A binder for this site on a Microbacteriaceae nucleotidyltransferase had to solve a problem of mixed chemistry. The target's strands and loops presented greasy side chains, charged side chains and bare backbone groups close together. Covering nonpolar surface releases water and is usually rewarded, whereas burying a polar group is costly unless it finds a partner.

The target sequence was: MTTLIEPDIVALWLVDEVPVRLVWRGERWRASDVPTRIGSRPEDLWHPALTHPVEPWTGWRLQATSARGETLMFEVRQAGDGAWHLLRAFD

The starting design, a helical minibinder of 75 residues, was: SELKRRFLLITEAIERIETREEADALMDEALDYAEKIRDEYERNGFSSRIAAMVMNYLASEIALRGQEALSAKEN

Predicted structure:
């Protein structure tokens, strides 16, 4: 039986391919600044031990504010199943 | 069960959206119901963690369906 550590899942709502809202830990957050796309880092693709290309990941970095007024920076990526996973959240 | 029925009606409506303004309005309404479903779980004795997972699941479903509907209209 494969044991998985469940990633922190976010629901990300995009308008015109730009994230505007997310739900994280059962709470609604609104983007409060212009989100930035993030992707494969060039240095991650040039490891000499790699025998096949590292698959780039697509993601976003966005500042978002909750209904209670808390503001955090979120970095999220979309997994192969289409779900959005939290890479990190910080102030 | 009325909250779940209302949520399902919104998921059906989101298949018919044509603009981002329509999608944003339906997302607000859907998330309002999802929060009420989360609160119902907490009132029924489920932990806050389980209630939060329910909220996240419902939000993910409506967000995915809305993105699919808008993608179909962009062509």
């Amino acid at each position: 039986m494969t044991t998985l550590i469940e990633p922190d899942i976010v629901a990300l709502w995009l308008v015109d391919e730009v994230p505007v809202r997310l739900v994280w830990r059962g709470e609604r957050w609104r983007a409060s600044d212009v989100p930035t796309r993030i992707g494969s880092r060039p240095e991650d693709l040039w490891h000499p031990a790699l025998t096949h290309p590292v698959e780039p990941w697509t993601g976003w970095r966005l500042q978002a504010t909750s209904a209670r007024g808390e503001t955090l920076m979120f970095e999220v990526r979309q997994a192969g199943d289409g779900a959005w996973h939290l890479l990190r959240a910080f102030d | 069960s009325e909250l779940k029925r209302r949520f399902l009606l919104i998921t059906e409506a989101i298949e018919r959206i044509e603009t981002r303004e329509e999608a944003d309005a339906l997302m607000d309404e859907a998330l309002d119901y999802a929060e009420k479903i989360r609160d119902e779980y907490e009132r029924n004795g489920f932990s806050s963690r389980i209630a939060a997972m329910v909220m996240n699941y419902l939000a993910s479903e409506i967000a995915l369906r809305g993105q699919e509907a808008l993608s179909a209209k962009e062509n």

The binder met the target with its second and third helices. Helix 2 ran past the target's Val15, Asp16, Trp13, Arg21 and Arg28, while helix 3 lay against Leu14, Val23 and the loop containing Arg25 and Gly26. Every mutation was made in the binder and judged against the baseline, the best design up to that point. All structures and effects described here came from a structural model, so they are plausible predictions that no measurement has verified.

A34T altered an alanine in helix 2 that had no lasting contact with the target. The mutation was predicted to destabilize the complex severely, and the model could not place the mutant with confidence. Target contacts did not explain this. Threonine branches at its beta carbon and suits helices less well than alanine, so the cost may have arisen within the binder.

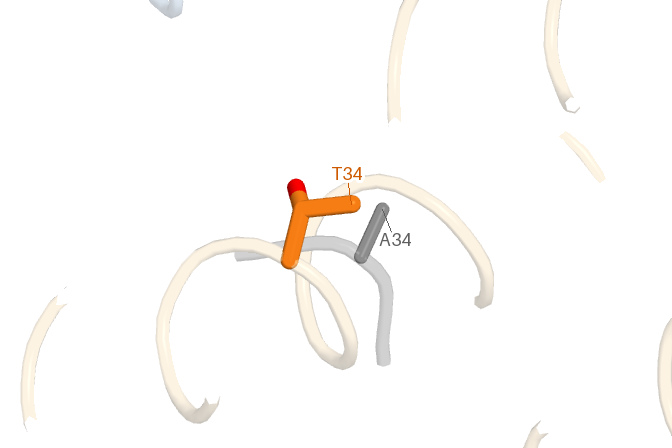
A34T overlaid on the baseline pose, with no target residue near enough to draw; in the close-ups the old side chain is gray, the new one orange and target residues blue. Throughout, dashed lines are the polar contacts of just the one model drawn; the text goes by what most predictions agree on, which may be fewer bonds.

R20W replaced an arginine in helix 2 that rested on the target's Val15 and formed a salt bridge with its Asp16. The calculation strongly disfavored this mutant and found no reliable binding arrangement. A broad, rigid indole may have been hard to accommodate where a slender chain with a polar tip had been.

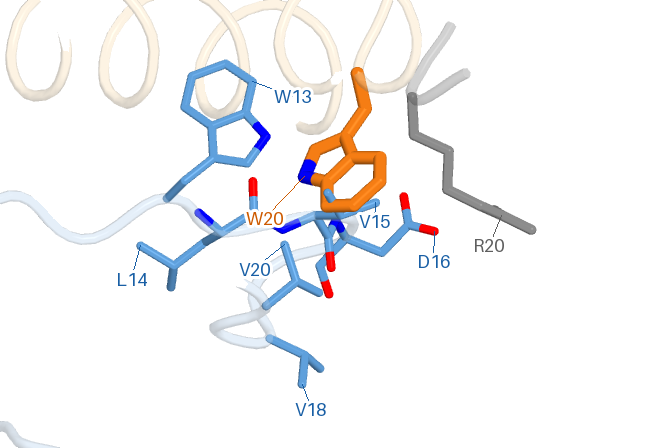
R20W overlaid on the baseline pose, near target Trp13, Leu14, Val15 and Asp16.

R20I put isoleucine in place of the same arginine, with its contacts to target Val15 and Asp16. Again a large destabilization was predicted, and the binder's placement was uncertain. Isoleucine is branched near the backbone and entirely nonpolar, which probably suited this partly polar edge of the site poorly.

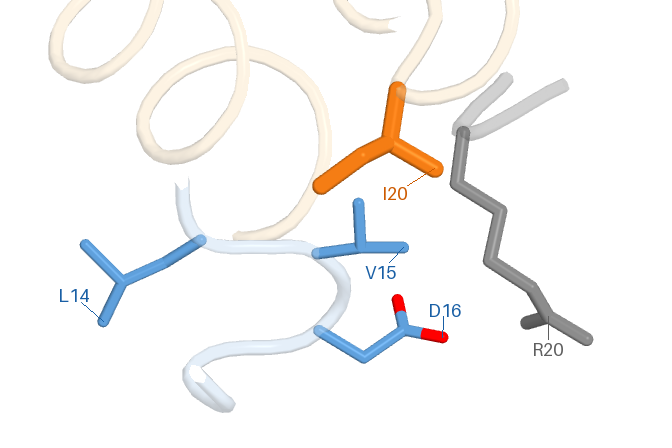
R20I overlaid on the baseline pose, near target Leu14, Val15 and Asp16.

E35D shortened a glutamate in helix 2 that both lay against the target's Arg28 and paired with its charge. This mutant was heavily disfavored, with no dependable pose. Since the negative charge was retained, the likely difficulties were shorter reach and aspartate's weaker preference for helices.

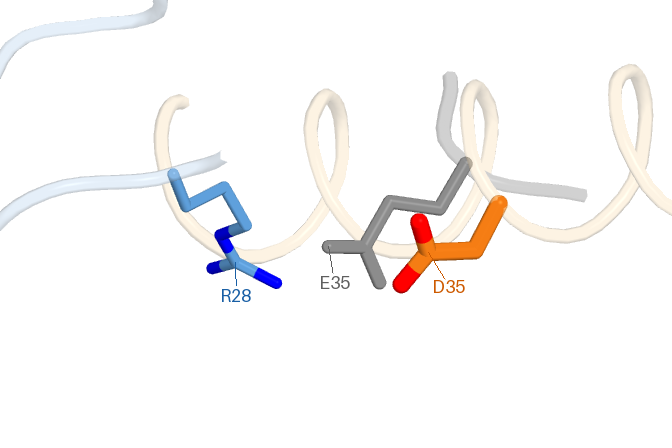
E35D overlaid on the baseline pose, beside target Arg28.

M55F exchanged a methionine in helix 3 that covered the target's Val23 and Gly26. The mutation was predicted to destabilize the complex. Phenylalanine touched the same residues, but binder Glu35 no longer packed against target Arg28, and binder Ala52 came away from target Arg25. The stiff ring may have nudged its surroundings apart where methionine could bend to fit.

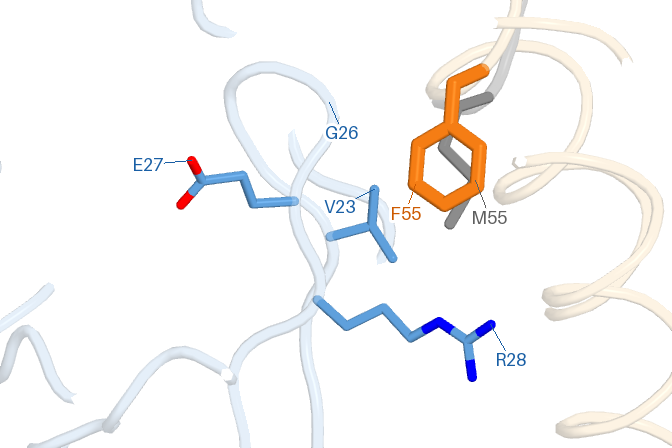
M55F with target Val23, Gly26, Glu27 and Arg28.

A23V enlarged an alanine in helix 2 that sat against the target's Trp13. The calculation disfavored it by a wide margin and could not settle on a bound structure. An alanine in direct contact with a ring may leave little spare room, so valine's extra methyl groups plausibly crowded the tryptophan or strained the helix.

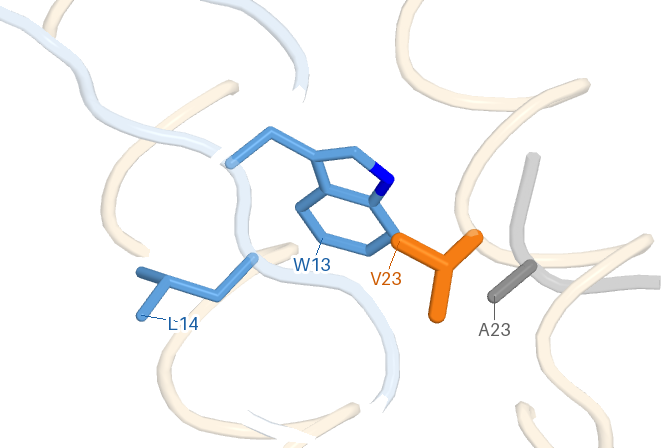
A23V overlaid on the baseline pose, beside target Trp13 and Leu14.

Q67N trimmed a glutamine in helix 3 that touched the target's Leu14 and hydrogen-bonded to its backbone. A large loss of stability was predicted, and no trustworthy pose emerged. Asparagine carries the same amide on a shorter stalk. Because hydrogen bonds are sensitive to distance and angle, it probably could not serve the same backbone partner.

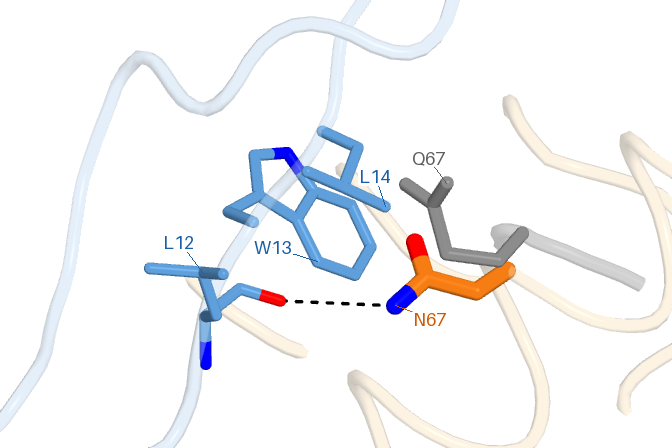
Q67N with target Leu12, Trp13 and Leu14.

M55L returned to the methionine lying over target Val23 and Gly26. The complex was predicted to be greatly destabilized, and its geometry was left in doubt. Leucine resembles methionine in size and greasiness but has a forked end. Together with the phenylalanine mutant, this suggested that the spot called for an unbranched, flexible chain.

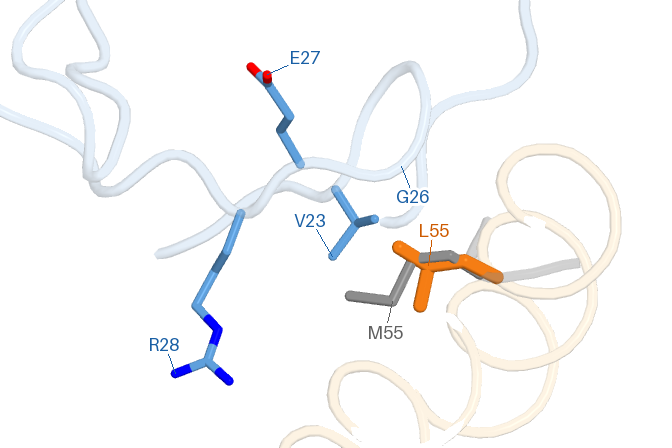
M55L with target Val23, Gly26, Glu27 and Arg28.

S60K lengthened a serine in helix 3 that only grazed the target's Ile9, Val10 and Ala11. The calculation disfavored the mutant. Lysine just brushed Ala11, and contacts shifted elsewhere. Binder Arg20 and Asp24 came against target Trp13, and Arg20 traded its contact with target Val15 for a hydrogen bond to the Leu14 backbone. In helix 3, Ala52 left target Arg25, and Asn56 lost its hydrogen bond to the target's Ile9 backbone. A long, charged chain facing nonpolar residues may have pushed the binder out of position.

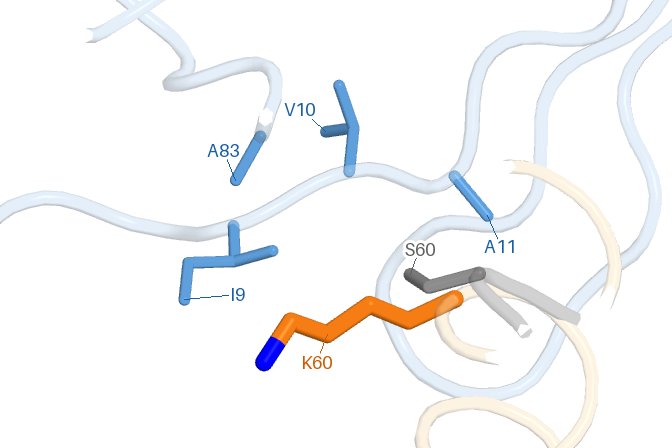
S60K with target Ile9, Val10, Ala11 and Ala83.

I62V removed a methyl group from an isoleucine in helix 3 that made only glancing contact with the target's Trp13. Small as it was, the mutation was predicted to destabilize the complex greatly, leaving no credible pose. So faint a contact hardly accounted for this. The isoleucine may also have supported packing between the binder's own helices.

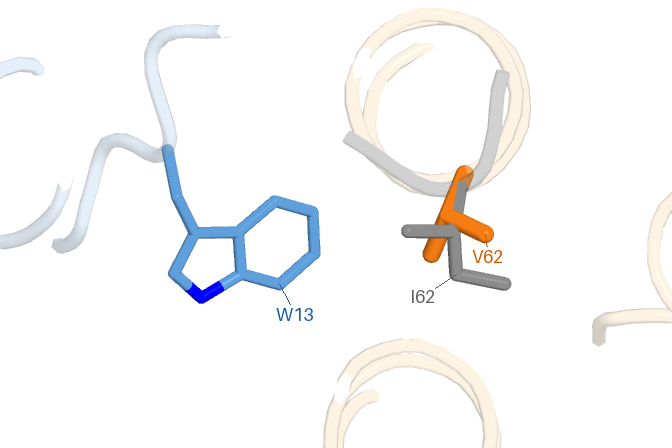
I62V beside target Trp13.

G66I added a side chain to a glycine in helix 3 that scarcely reached the target's Trp13. This mutant was strongly favored by the calculation and became the baseline. Isoleucine packed against the tryptophan, and other contacts formed along helix 3: Asn56 with target Trp24, Ser60 with target Ala11, and Leu64 with target Gly82. Binder Arg20 slipped off target Val15. The likely explanation was that isoleucine filled an empty space beside the indole and buried nonpolar surface. Replacing glycine, the most flexible residue, may also have steadied the helix.

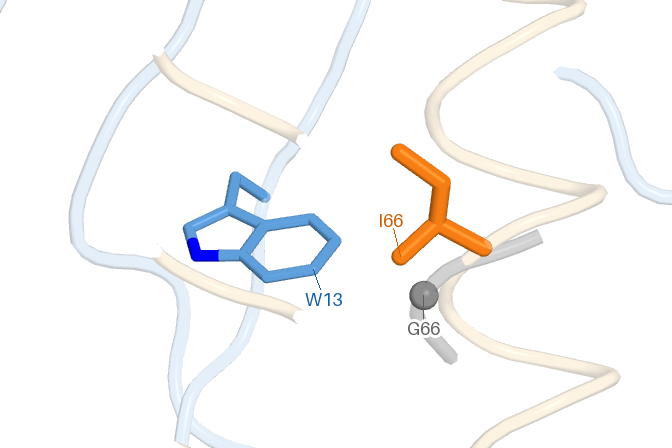
G66I beside target Trp13.

A59W, made on the baseline that now carried G66I, replaced an alanine in helix 3 that lay against the target's Val23. It was predicted to be highly destabilizing, and the binder could not be positioned reliably. Unlike the former glycine, this alanine already met the target directly, so a tryptophan probably had nowhere to go.

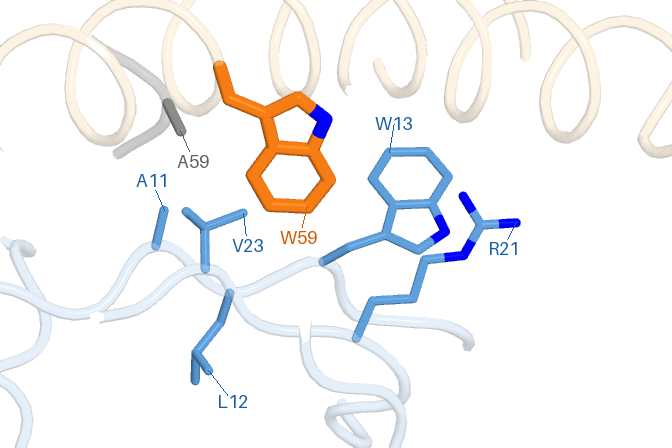
A59W with target Ala11, Leu12, Trp13, Arg21 and Val23.

M55F was tried again in the presence of Ile66, with the binder's methionine still covering target Val23 and Gly26. This time the calculation disfavored it strongly. The ring kept both contacts and also reached target Glu27, so the contacts alone did not explain the penalty. A poor match of shape remained the likeliest cause, and touching more residues evidently did not guarantee a better fit.

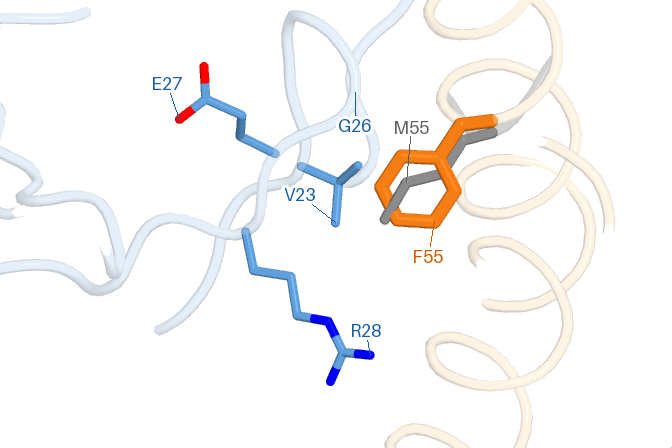
M55F in the G66I background, with target Val23, Gly26, Glu27 and Arg28.

R20Q changed the binder arginine that, in this baseline, retained only its salt bridge to the target's Asp16. The mutation was predicted to stabilize the complex, and it joined G66I in the baseline. Glutamine gave up the salt bridge but restored packing against target Val15. Binder Ala63 also settled onto target Trp13, while binder Gln67 lost a hydrogen bond to the target's Leu12 backbone.

The salt bridge was therefore dispensable, at least with Ile66 present. Glutamine shares arginine's unbranched stem and polar tip, which tryptophan and isoleucine lack, and its shorter length may have fitted this edge more easily. Those two nonpolar replacements had been made on the starting design, however, so the comparison was imperfect.

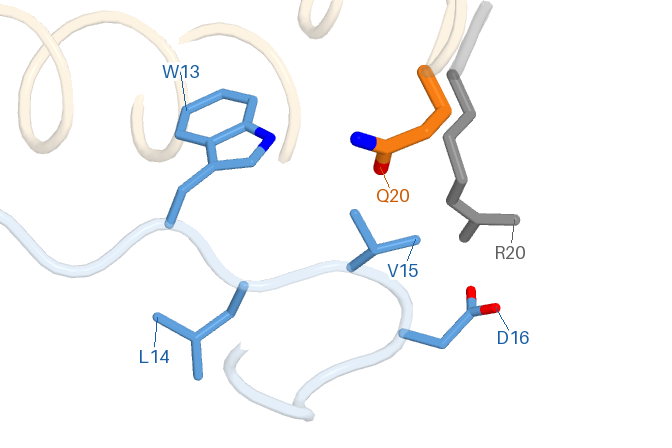
R20Q with target Trp13, Leu14, Val15 and Asp16.

S71A removed the hydroxyl from a serine late in helix 3 that had no persistent target contact. The calculation was essentially indifferent, and the baseline kept its serine. Alanine did not engage the target either, consistent with a position outside the interface.

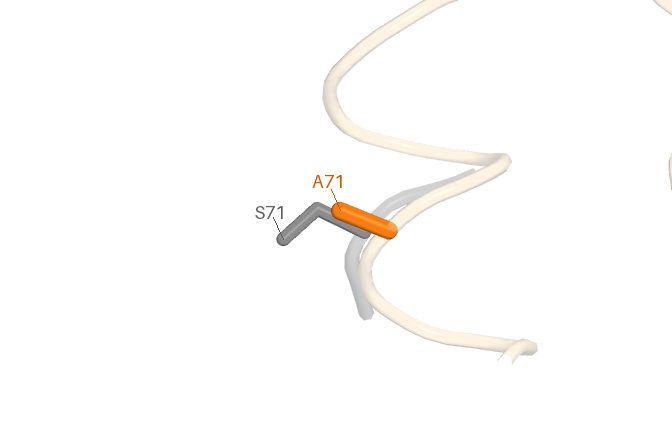
S71A, with no target residue near enough to draw.

E35N replaced the binder glutamate that formed a salt bridge with the target's Arg28. The mutant was disfavored by the calculation. Asparagine still hydrogen-bonded to the arginine, but a shorter, neutral amide was probably a weaker partner than the carboxylate. Aspartate had fared badly on the starting design despite its charge, which suggested that length mattered as well.

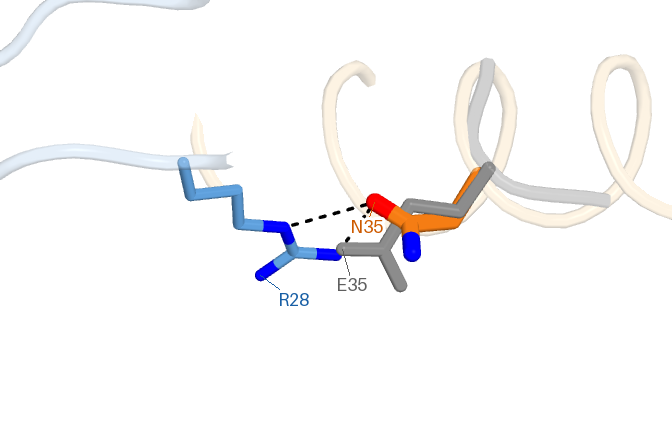
E35N beside target Arg28.

R49A cut back an arginine in helix 3 that had no stable contact with the target. Predicted stability was about unchanged, and the mutation was not carried forward. Alanine likewise found no partner, so neither the length nor the charge of this side chain seemed to contribute much.

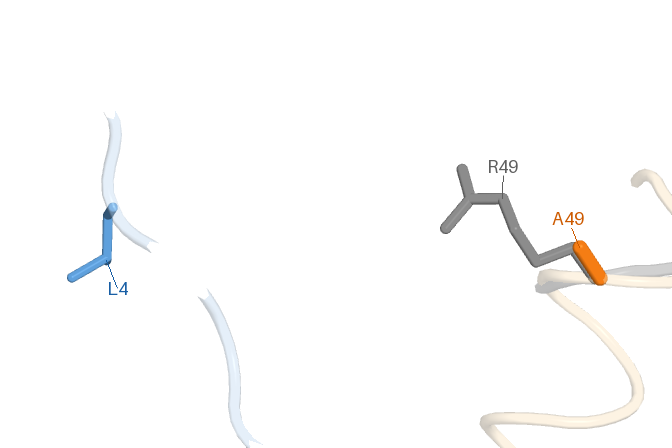
R49A near target Leu4.

S60K was revisited on the baseline carrying G66I and R20Q, where the binder's serine sat against target Ala11. A large destabilization was predicted. Lysine packed on target Ile9 as well as Ala11, but binder Leu64 lost contact with target Gly82. As before, the long chain may have acted as a wedge, perhaps at greater cost now that helix 3 fitted more closely.

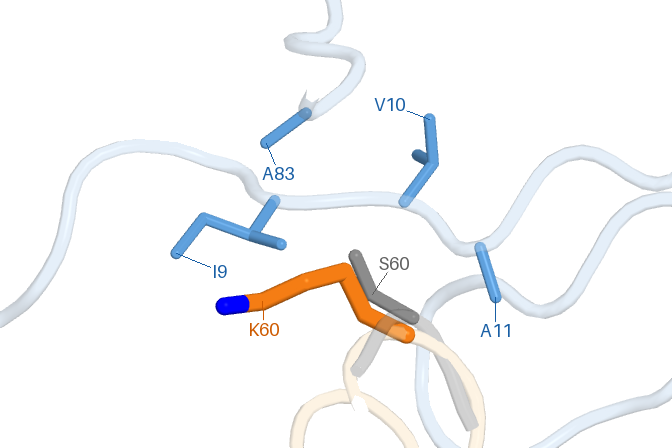
S60K in the G66I and R20Q background, with target Ile9, Val10, Ala11 and Ala83.

E35Y placed an aromatic ring at the binder glutamate paired with target Arg28. The calculation strongly disfavored this mutant. Tyrosine lay against the arginine and hydrogen-bonded to its backbone, but the salt bridge was gone, and binder Met55 lost its contact with target Val23. The new interactions apparently could not repay the lost charge pairing and disturbed packing.

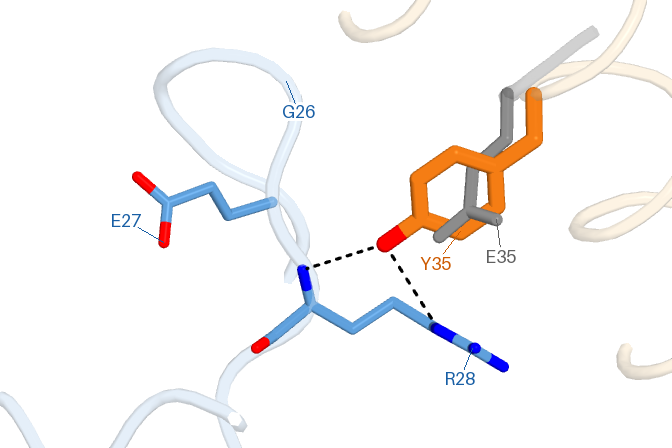
E35Y with target Gly26, Glu27 and Arg28.

The best design overall carried G66I and R20Q. It was predicted to form a much more stable complex than the starting design, and its interface was modelled with confidence.

Its sequence was: SELKRRFLLITEAIERIETQEEADALMDEALDYAEKIRDEYERNGFSSRIAAMVMNYLASEIALRIQEALSAKEN

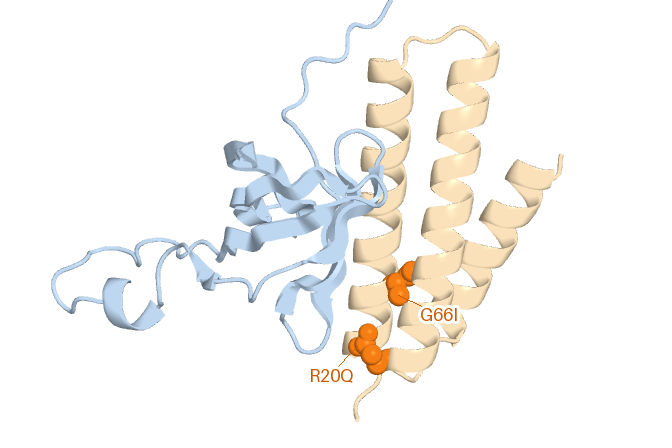
The whole final complex, with the target pale blue, the binder pale orange and the side chains changed by R20Q and G66I as orange spheres.

Taken together, the predictions favored a close nonpolar enclosure of the target's Trp13. Binder Ala23, Met27, Ala63 and Ile66 supplied it, and filling the space at position 66 brought the largest predicted gain. Around the target's Val23 and Gly26, the calculation preferred a flexible methionine at binder position 55 and a small alanine at 59. It also preferred the small Ser60 against target Ala11, and the full isoleucine at 62.

Among the binder's polar residues, the predictions favored glutamine at 20, beside target Val15, and at 67, where it reached the Leu14 backbone. At 35 they favored glutamate, with both the length and the charge to meet target Arg28. The final model also paired binder Asp28 with target Arg21 and binder Asp32 with target Arg28, while binder Arg38 and Asn56 hydrogen-bonded to backbone in the target's loops, although none of these was tested by mutation. Binder positions 49 and 71 tolerated alanine without benefit.

The calculation disfavored added bulk at binder positions 23, 59 and 60, rings or branched nonpolar chains at 20 and 55, shortened side chains at 35, 62 and 67, tyrosine at 35, and threonine at 34. In these predictions, extra hydrophobic bulk paid off only where there appeared to be a gap to fill.